Interface edits in a minibinder against the RecR Toprim domain

The target is the Toprim domain of recombination protein RecR from Chloroflexus aurantiacus.

Target sequence: TKICVVEEPLDVLAIERTGAYRGLYHVLHGHIAPLEGIYREDLKIEELLARVRSEPVQEVILATNPNTEGEATAFLLLRDLAPLGVRVTRPARGLP

Starting minibinder sequence: GYEDLSILTLEELIKVILSRFANVEILPRQEGRPRLIVTAKKGKVKKALKLALSLKDILKDDYPNMEIIKKSDDKWLVIV

In silico complex, binder last:
Amino acid sequence: TKICVVEEPLDVLAIERTGAYRGLYHVLHGHIAPLEGIYREDLKIEELLARVRSEPVQEVILATNPNTEGEATAFLLLRDLAPLGVRVTRPARGLP
Amino acid sequence: GYEDLSILTLEELIKVILSRFANVEILPRQEGRPRLIVTAKKGKVKKALKLALSLKDILKDDYPNMEIIKKSDDKWLVIV
């Protein structure tokens, strides 16, 4: 299965409207902003890792926003996901 | 298009992440350290630098000696 990771609940709707993705979502409820003191403990990251460990997840799609915070969040998530051995991808030009 | 991030070296990953705001050239590693030349895209100097600094902060526990060295108004040498 695939899990598409987004920052906010409304991002799910935006992606659903494209019709381009059929699969599960994980909502982080934020993004990291290290220079502003917002770190991994403020987001639903551990819950994502638990989902990936408990189910046969084939791919995690990092669909955070195409801005500095979204790219930083994607980078952090990849580092957390890499030890789990799951394929991790990112949309080349961001969310709709 | 999707980028498969799980098969990349660290410097390749940094390049893909920065590519929205910068053109990135990967240099040969020196003493095992990845090196990159980061040149901000037009109008993206602040965003490119902000992201590079955010990556340095994220990497600080594993790569505490990571450096971002200014070479010009829009260009940095990144040593991991």
């Amino acid at each position: 299965t695939k899990i598409c990771v987004v920052e906010e609940p409304l991002d799910v709707l935006a992606i659903e409207r494209t019709g381009a993705y059929r699969g599960l979502y994980h909502v982080l409820h934020g993004h990291i902003a290290p220079l502003e003191g917002i770190y991994r403990e403020d987001l639903k990251i551990e819950e994502l890792l638990a989902r990936v460990r408990s189910e046969p997840v084939q791919e995690v799609i990092l669909a955070t926003n195409p801005n500095t915070e979204g790219e930083a969040t994607a980078f952090l998530l990849l580092r957390d996901l890499a030890p789990l051995g799951v394929r991790v991808t990112r949309p080349a030009r961001g969310l709709p | 298009g999707y980028e498969d991030l799980s098969i990349l070296t660290l410097e390749e990953l940094i390049k893909v992440i920065l590519s929205r705001f910068a053109n990135v050239e990967i240099l040969p590693r020196q003493e095992g350290r990845p090196r990159l030349i980061v040149t901000a895209k037009k109008g993206k100097v602040k965003k490119a630098l902000k992201l590079a600094l955010s990556l340095k902060d994220i990497l600080k526990d594993d790569y505490p000696n990571m450096e971002i060295i200014k070479k010009s108004d829009d260009k940095w040498l990144v040593i991991v």

All structures and binding effects here are model predictions, and experiments might show something different.

The S6->E candidate is compared with the starting design, and its predicted binding is far worse. Binder S6 lies in a loop, where it only grazes target V86, R87 and V88. With glutamate there, the binder cannot be placed reliably on the target. One possibility is that a longer, charged side chain fits poorly so close to the target strand, despite the positive charge of target R87.

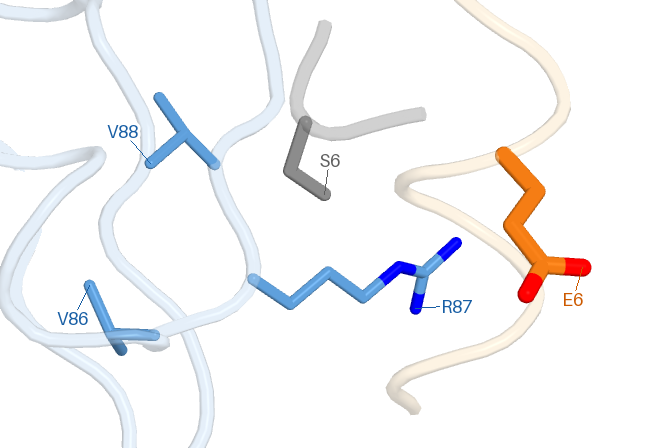
Binder edit S6->E overlaid on the earlier pose, with the old side chain gray, the new one orange and target V86, R87 and V88 blue. Each close-up shows one of several predicted models, with close polar atoms joined by dashes; a bond that most other predictions lack is treated as absent in the text.

Together, D4->E and R20->M are predicted to destabilize the complex. Binder D4, in the first strand, forms a salt bridge with target R87. Binder R20, in a loop, rests on target P66 and pairs with E71, though close to the like charges of R90 and R93. The candidate's pose is uncertain. Methionine cannot form a salt bridge and glutamate lengthens the acid's reach, so either edit could be responsible.

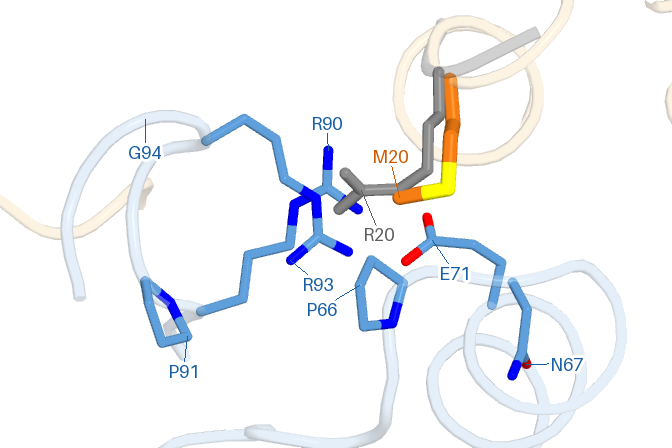
Binder edit R20->M near target P66, E71, R90 and R93.

Modeling suggests that, upon L51->K, the binder loses much of its affinity. Binder L51, in the second helix, lies against target T68, E71 and A72, whereas the lysine candidate has no dependable binding mode. The likely cost is that of putting a charge where a nonpolar side chain is sheltered, which the nearby target E71 apparently does not repay.

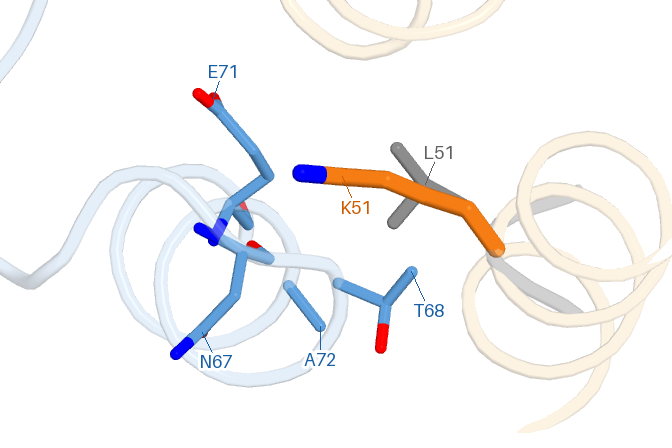
Binder edit L51->K overlaid on the earlier pose, beside target T68, E71 and A72.

D4->P leaves the design a far weaker binder in the prediction. No trustworthy complex emerges, but proline cannot keep the salt bridge to target R87. It also lacks an amide hydrogen and constrains the backbone, so it may distort the stretch where binder E3 and L5 hydrogen-bond to the main chain of target R90 and V88.

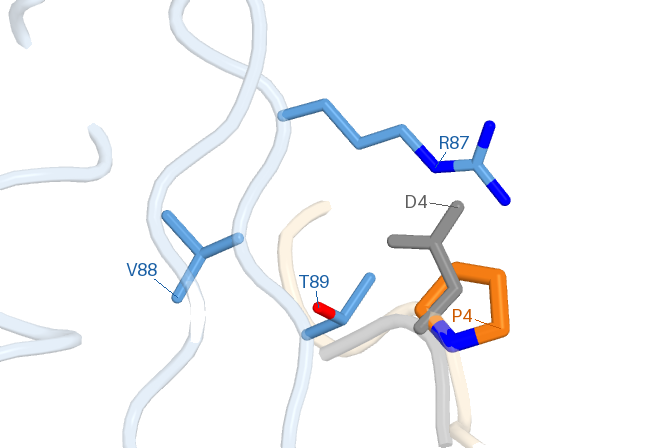
Binder edit D4->P opposite target R87, V88 and T89.

What L51->E and D57->F do to predicted binding is weaken it greatly. In the running best, both positions lie in the second helix, with binder L51 against target T68, E71 and A72 and binder D57 against target P34. The new contacts cannot be assigned with confidence. An acid near target E71 is a plausible cause, consistent with the lysine result, but the edits are not separated.

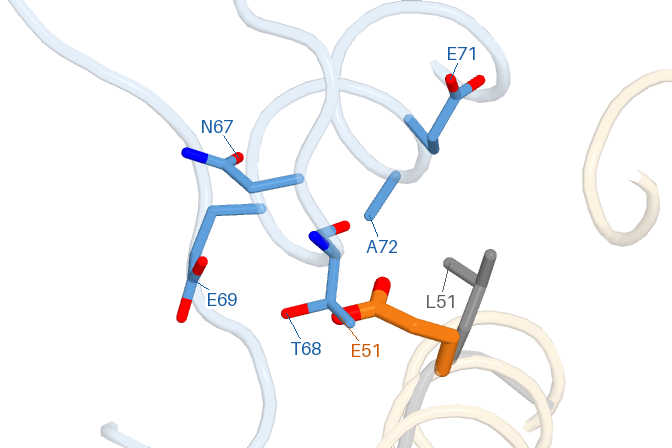
Binder edit L51->E overlaid on the earlier pose, among target T68, E69, E71 and A72.

With L55->I and D57->Y, the binder is expected to bind far more avidly than the running best. In the second helix, binder I55 meets target F75 as the leucine does, while Y57 keeps the contact with target P34 and also reaches Y39. An aromatic ring plausibly suits these two target rings better than a short acid does. Elsewhere, binder L5 gains contact with target T89, and binder S6 adds packing and a hydrogen bond with target V88. Binder L51 and I58 lose touch with target T68 and A72, respectively. This comparison alone cannot divide the credit, and both edits are carried forward in the new running best.

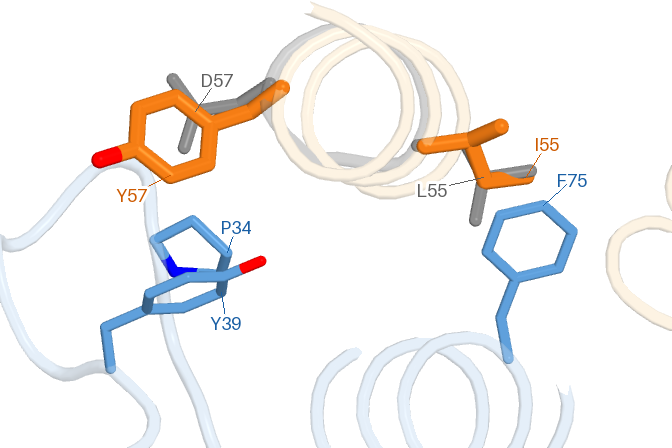
Binder edits D57->Y and L55->I with target P34, Y39 and F75.

The D4->I candidate is set against this running best, and its computed binding is much worse. Binder D4 here touches target R87 and T89 and forms the salt bridge with R87. Isoleucine keeps only nonionic contact with that arginine. Binder L5 also loses target T89, while binder I58 regains target A72. Since isoleucine generally suits strands, the missing charge pair is the likelier explanation.

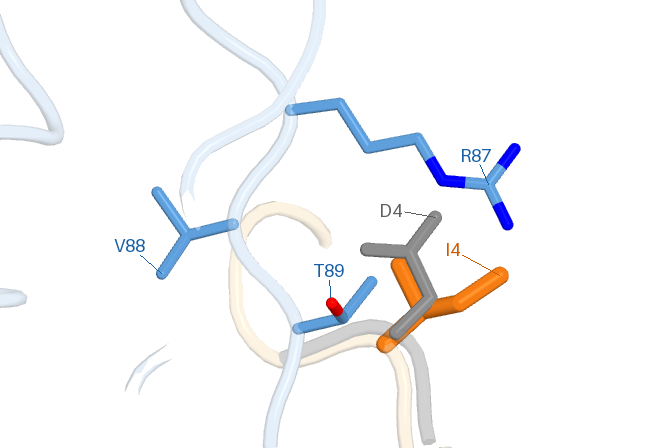
Binder edit D4->I beside target R87, V88 and T89.

The predicted outcome of D4->W is a strongly destabilized complex. Tryptophan lies against target R87 without the aspartate's salt bridge or its contact with T89. Binder S6 loses touch with target R87, although binder L51 and I58 recover target T68 and A72. Added bulk appears to be no substitute for a well-placed negative charge.

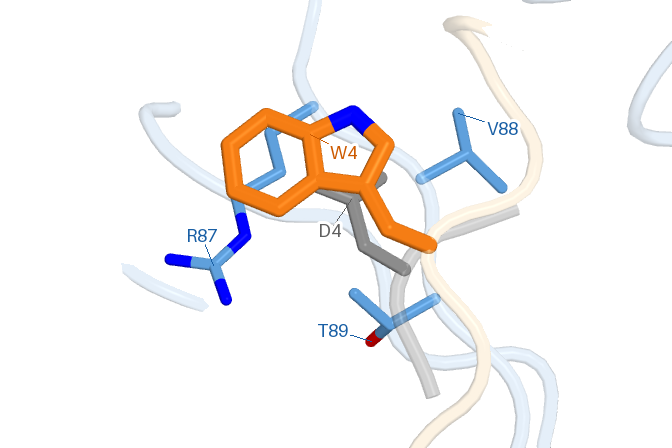
Binder edit D4->W facing target R87, V88 and T89.

Modeling indicates that the binder loses affinity upon L10->S. Binder L10, in the first helix, only skims target F75 and R79, and serine makes no lasting contact with the target. Binder R20 gains some packing against target E71. These small shifts explain little, though the leucine may help to enclose the hydrophobic patch or support the binder's own fold.

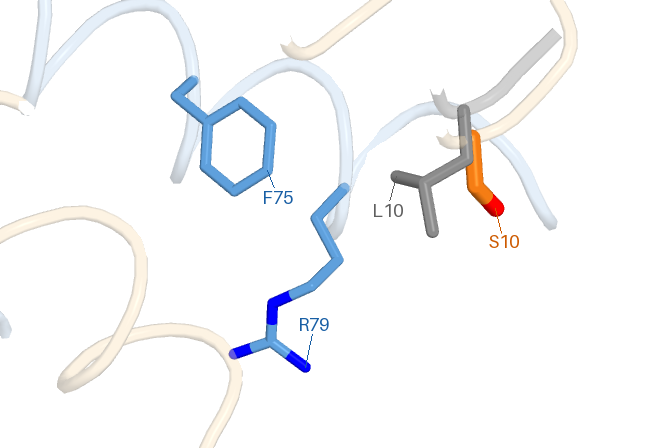
Binder edit L10->S with target F75 and R79.

S54->V makes for a much weaker predicted binder. Binder S54, in the second helix, sits against target P34, and valine touches both P34 and A72. Around it, however, binder K50 loses a salt bridge to target E36, and binder L53 and I58 lose contact with target L35 and I32. The branched side chain probably wedges the helix away from this target loop, so that a local gain costs packing on either side.

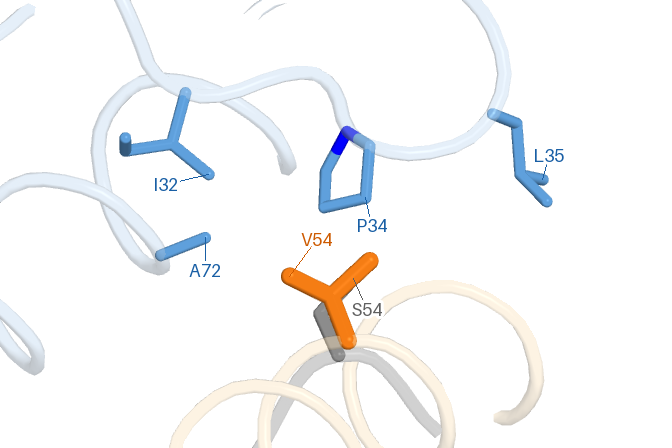
Binder edit S54->V among target I32, P34, L35 and A72.

The computed effect of R20->Y with D62->Q is to weaken binding. Binder Y20 stays against target P66 and removes the like-charge approach to R90, but gives up the salt bridge with E71. In the second helix, binder Q62 makes a hydrogen bond to target R79 in place of the aspartate's salt bridge. Each edit removes a charge pair, and either or both could account for the loss.

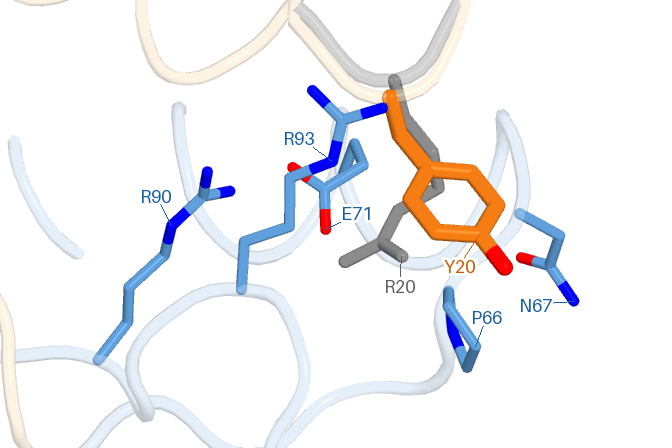
Binder edit R20->Y near target P66, E71, R90 and R93.

The binder with I55->Y is expected to bind far less avidly than the running best. Binder I55 rests against target F75, and the tyrosine candidate yields no reliable arrangement of the two chains. Both leucine and isoleucine are accommodated here, which suggests that a large ring with a polar tip overfills a space already surrounded by other binder side chains.

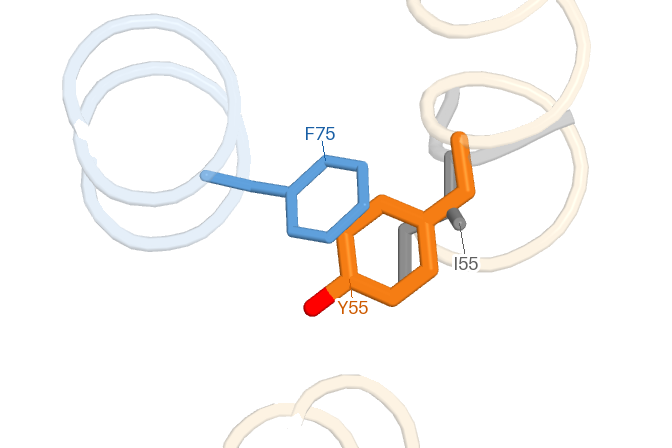
Binder edit I55->Y next to target F75.

The candidate carrying S19->Q and F21->H is weighed against the running best, and its predicted binding is worse. Binder position 19, in the first helix, has no persistent target contact with either side chain. In the following loop, binder H21 touches target N67 and T68 just as F21 does, while binder L5 loses target T89. Histidine offers a smaller, more polar ring, but the contacts do not settle which edit matters.

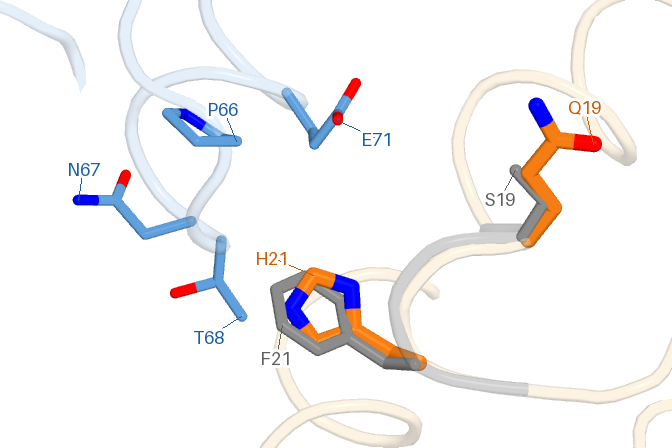
Binder edits F21->H and S19->Q with target P66, N67, T68 and E71.

E3->I is predicted to stabilize the complex. Binder E3, in the first strand, engages the target through a main-chain hydrogen bond with R90. Isoleucine keeps that bond and adds contact with target A92, although binder L5 loses target T89. The gain plausibly comes from the added nonpolar packing and from the preference of beta-branched residues for strands. The edit joins I55 and Y57 in the running best.

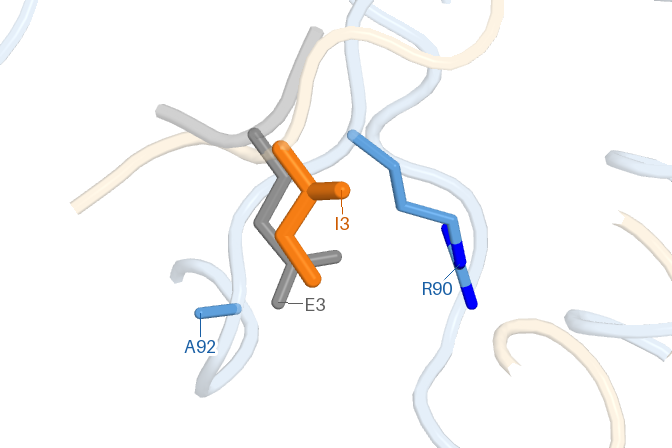
Binder edit E3->I beside target R90 and A92.

Modeling suggests that, upon Y57->D, the binder's affinity falls sharply. This return to the starting residue keeps the contact with target P34 but no longer reaches Y39. Because binder I55 stays in place, the comparison isolates position 57 and supports the inference that the tyrosine's packing against target Y39 makes a large contribution.

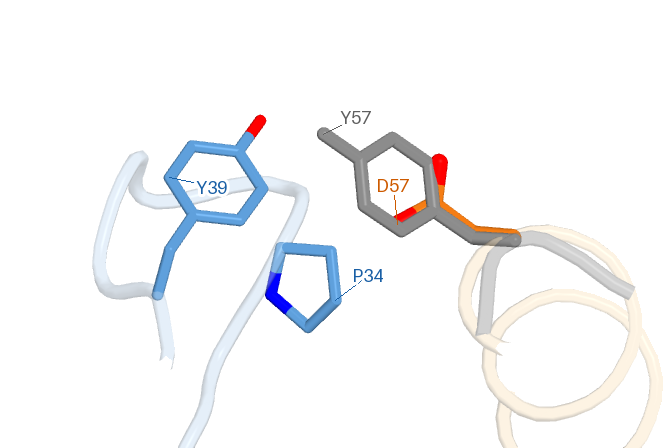
Binder edit Y57->D with target P34 and Y39.

L10->F and I17->R together leave a far weaker binder in the model. In the running best, both first-helix residues touch target F75, and binder I17 also meets target E71. Binder F10 has no consistent target contact. Binder R17 stays against target F75 and forms a salt bridge with E71, but comes near the positive R90. Binder L13 loses target F75, and binder S6 loses packing and a hydrogen bond with target V88. New contacts from binder D4, L5 and K50 to target R87, V88 and T68 apparently do not compensate. Looser hydrophobic packing and charge repulsion are both plausible causes, and neither edit can be singled out.

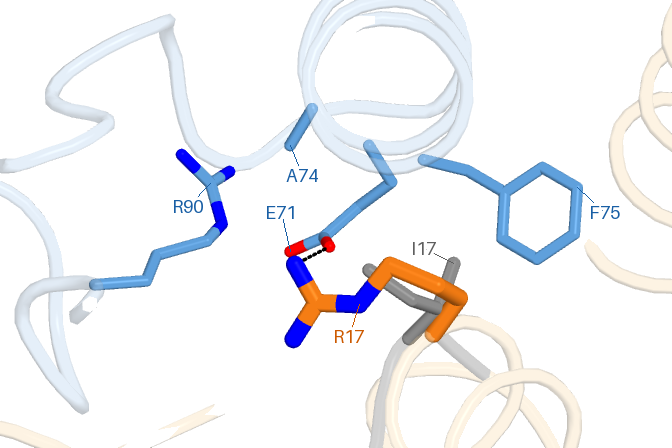
Binder edit I17->R among target E71, A74, F75 and R90.

The best design overall carries E3->I, L55->I and D57->Y, and is predicted to bind far better than the start, with a confidently modeled interface.

Its sequence is: GYIDLSILTLEELIKVILSRFANVEILPRQEGRPRLIVTAKKGKVKKALKLALSIKYILKDDYPNMEIIKKSDDKWLVIV

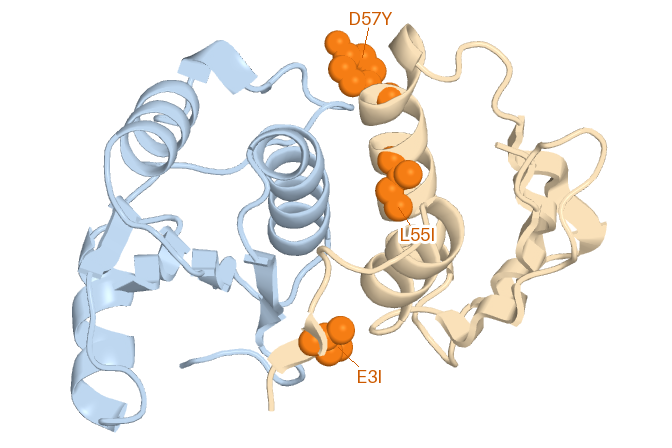
The whole final complex, with the target pale blue, the binder pale orange and the side chains that differ from the start as orange spheres.

The predictions favor a binder whose first residues pair, backbone to backbone, with the target segment from V88 to A92. Along this stretch they prefer isoleucine at binder position 3, against target A92, aspartate at 4, paired with target R87, and a small serine at 6. Proline or hydrophobic residues at 4 and glutamate at 6 are best avoided.

On the target helix, the models favor aliphatic side chains around F75, supplied by binder L10, L13, I14, I17, I55, I58 and L59, with binder L51 nearby against target A72. Lysine at binder position 51, tyrosine at 55 and serine at 10 are disfavored, while any advantage of isoleucine over leucine at 55 remains untested on its own. Salt bridges border this patch, from binder R20 to target E71, binder K50 to target E36 and E69, and binder D62 to target R79. They appear worth keeping, although no candidate isolates them.

At the target loop bearing P34 and Y39, the predictions favor a small residue at binder position 54, where even valine seems too bulky, and a tyrosine at 57 that reaches both target rings.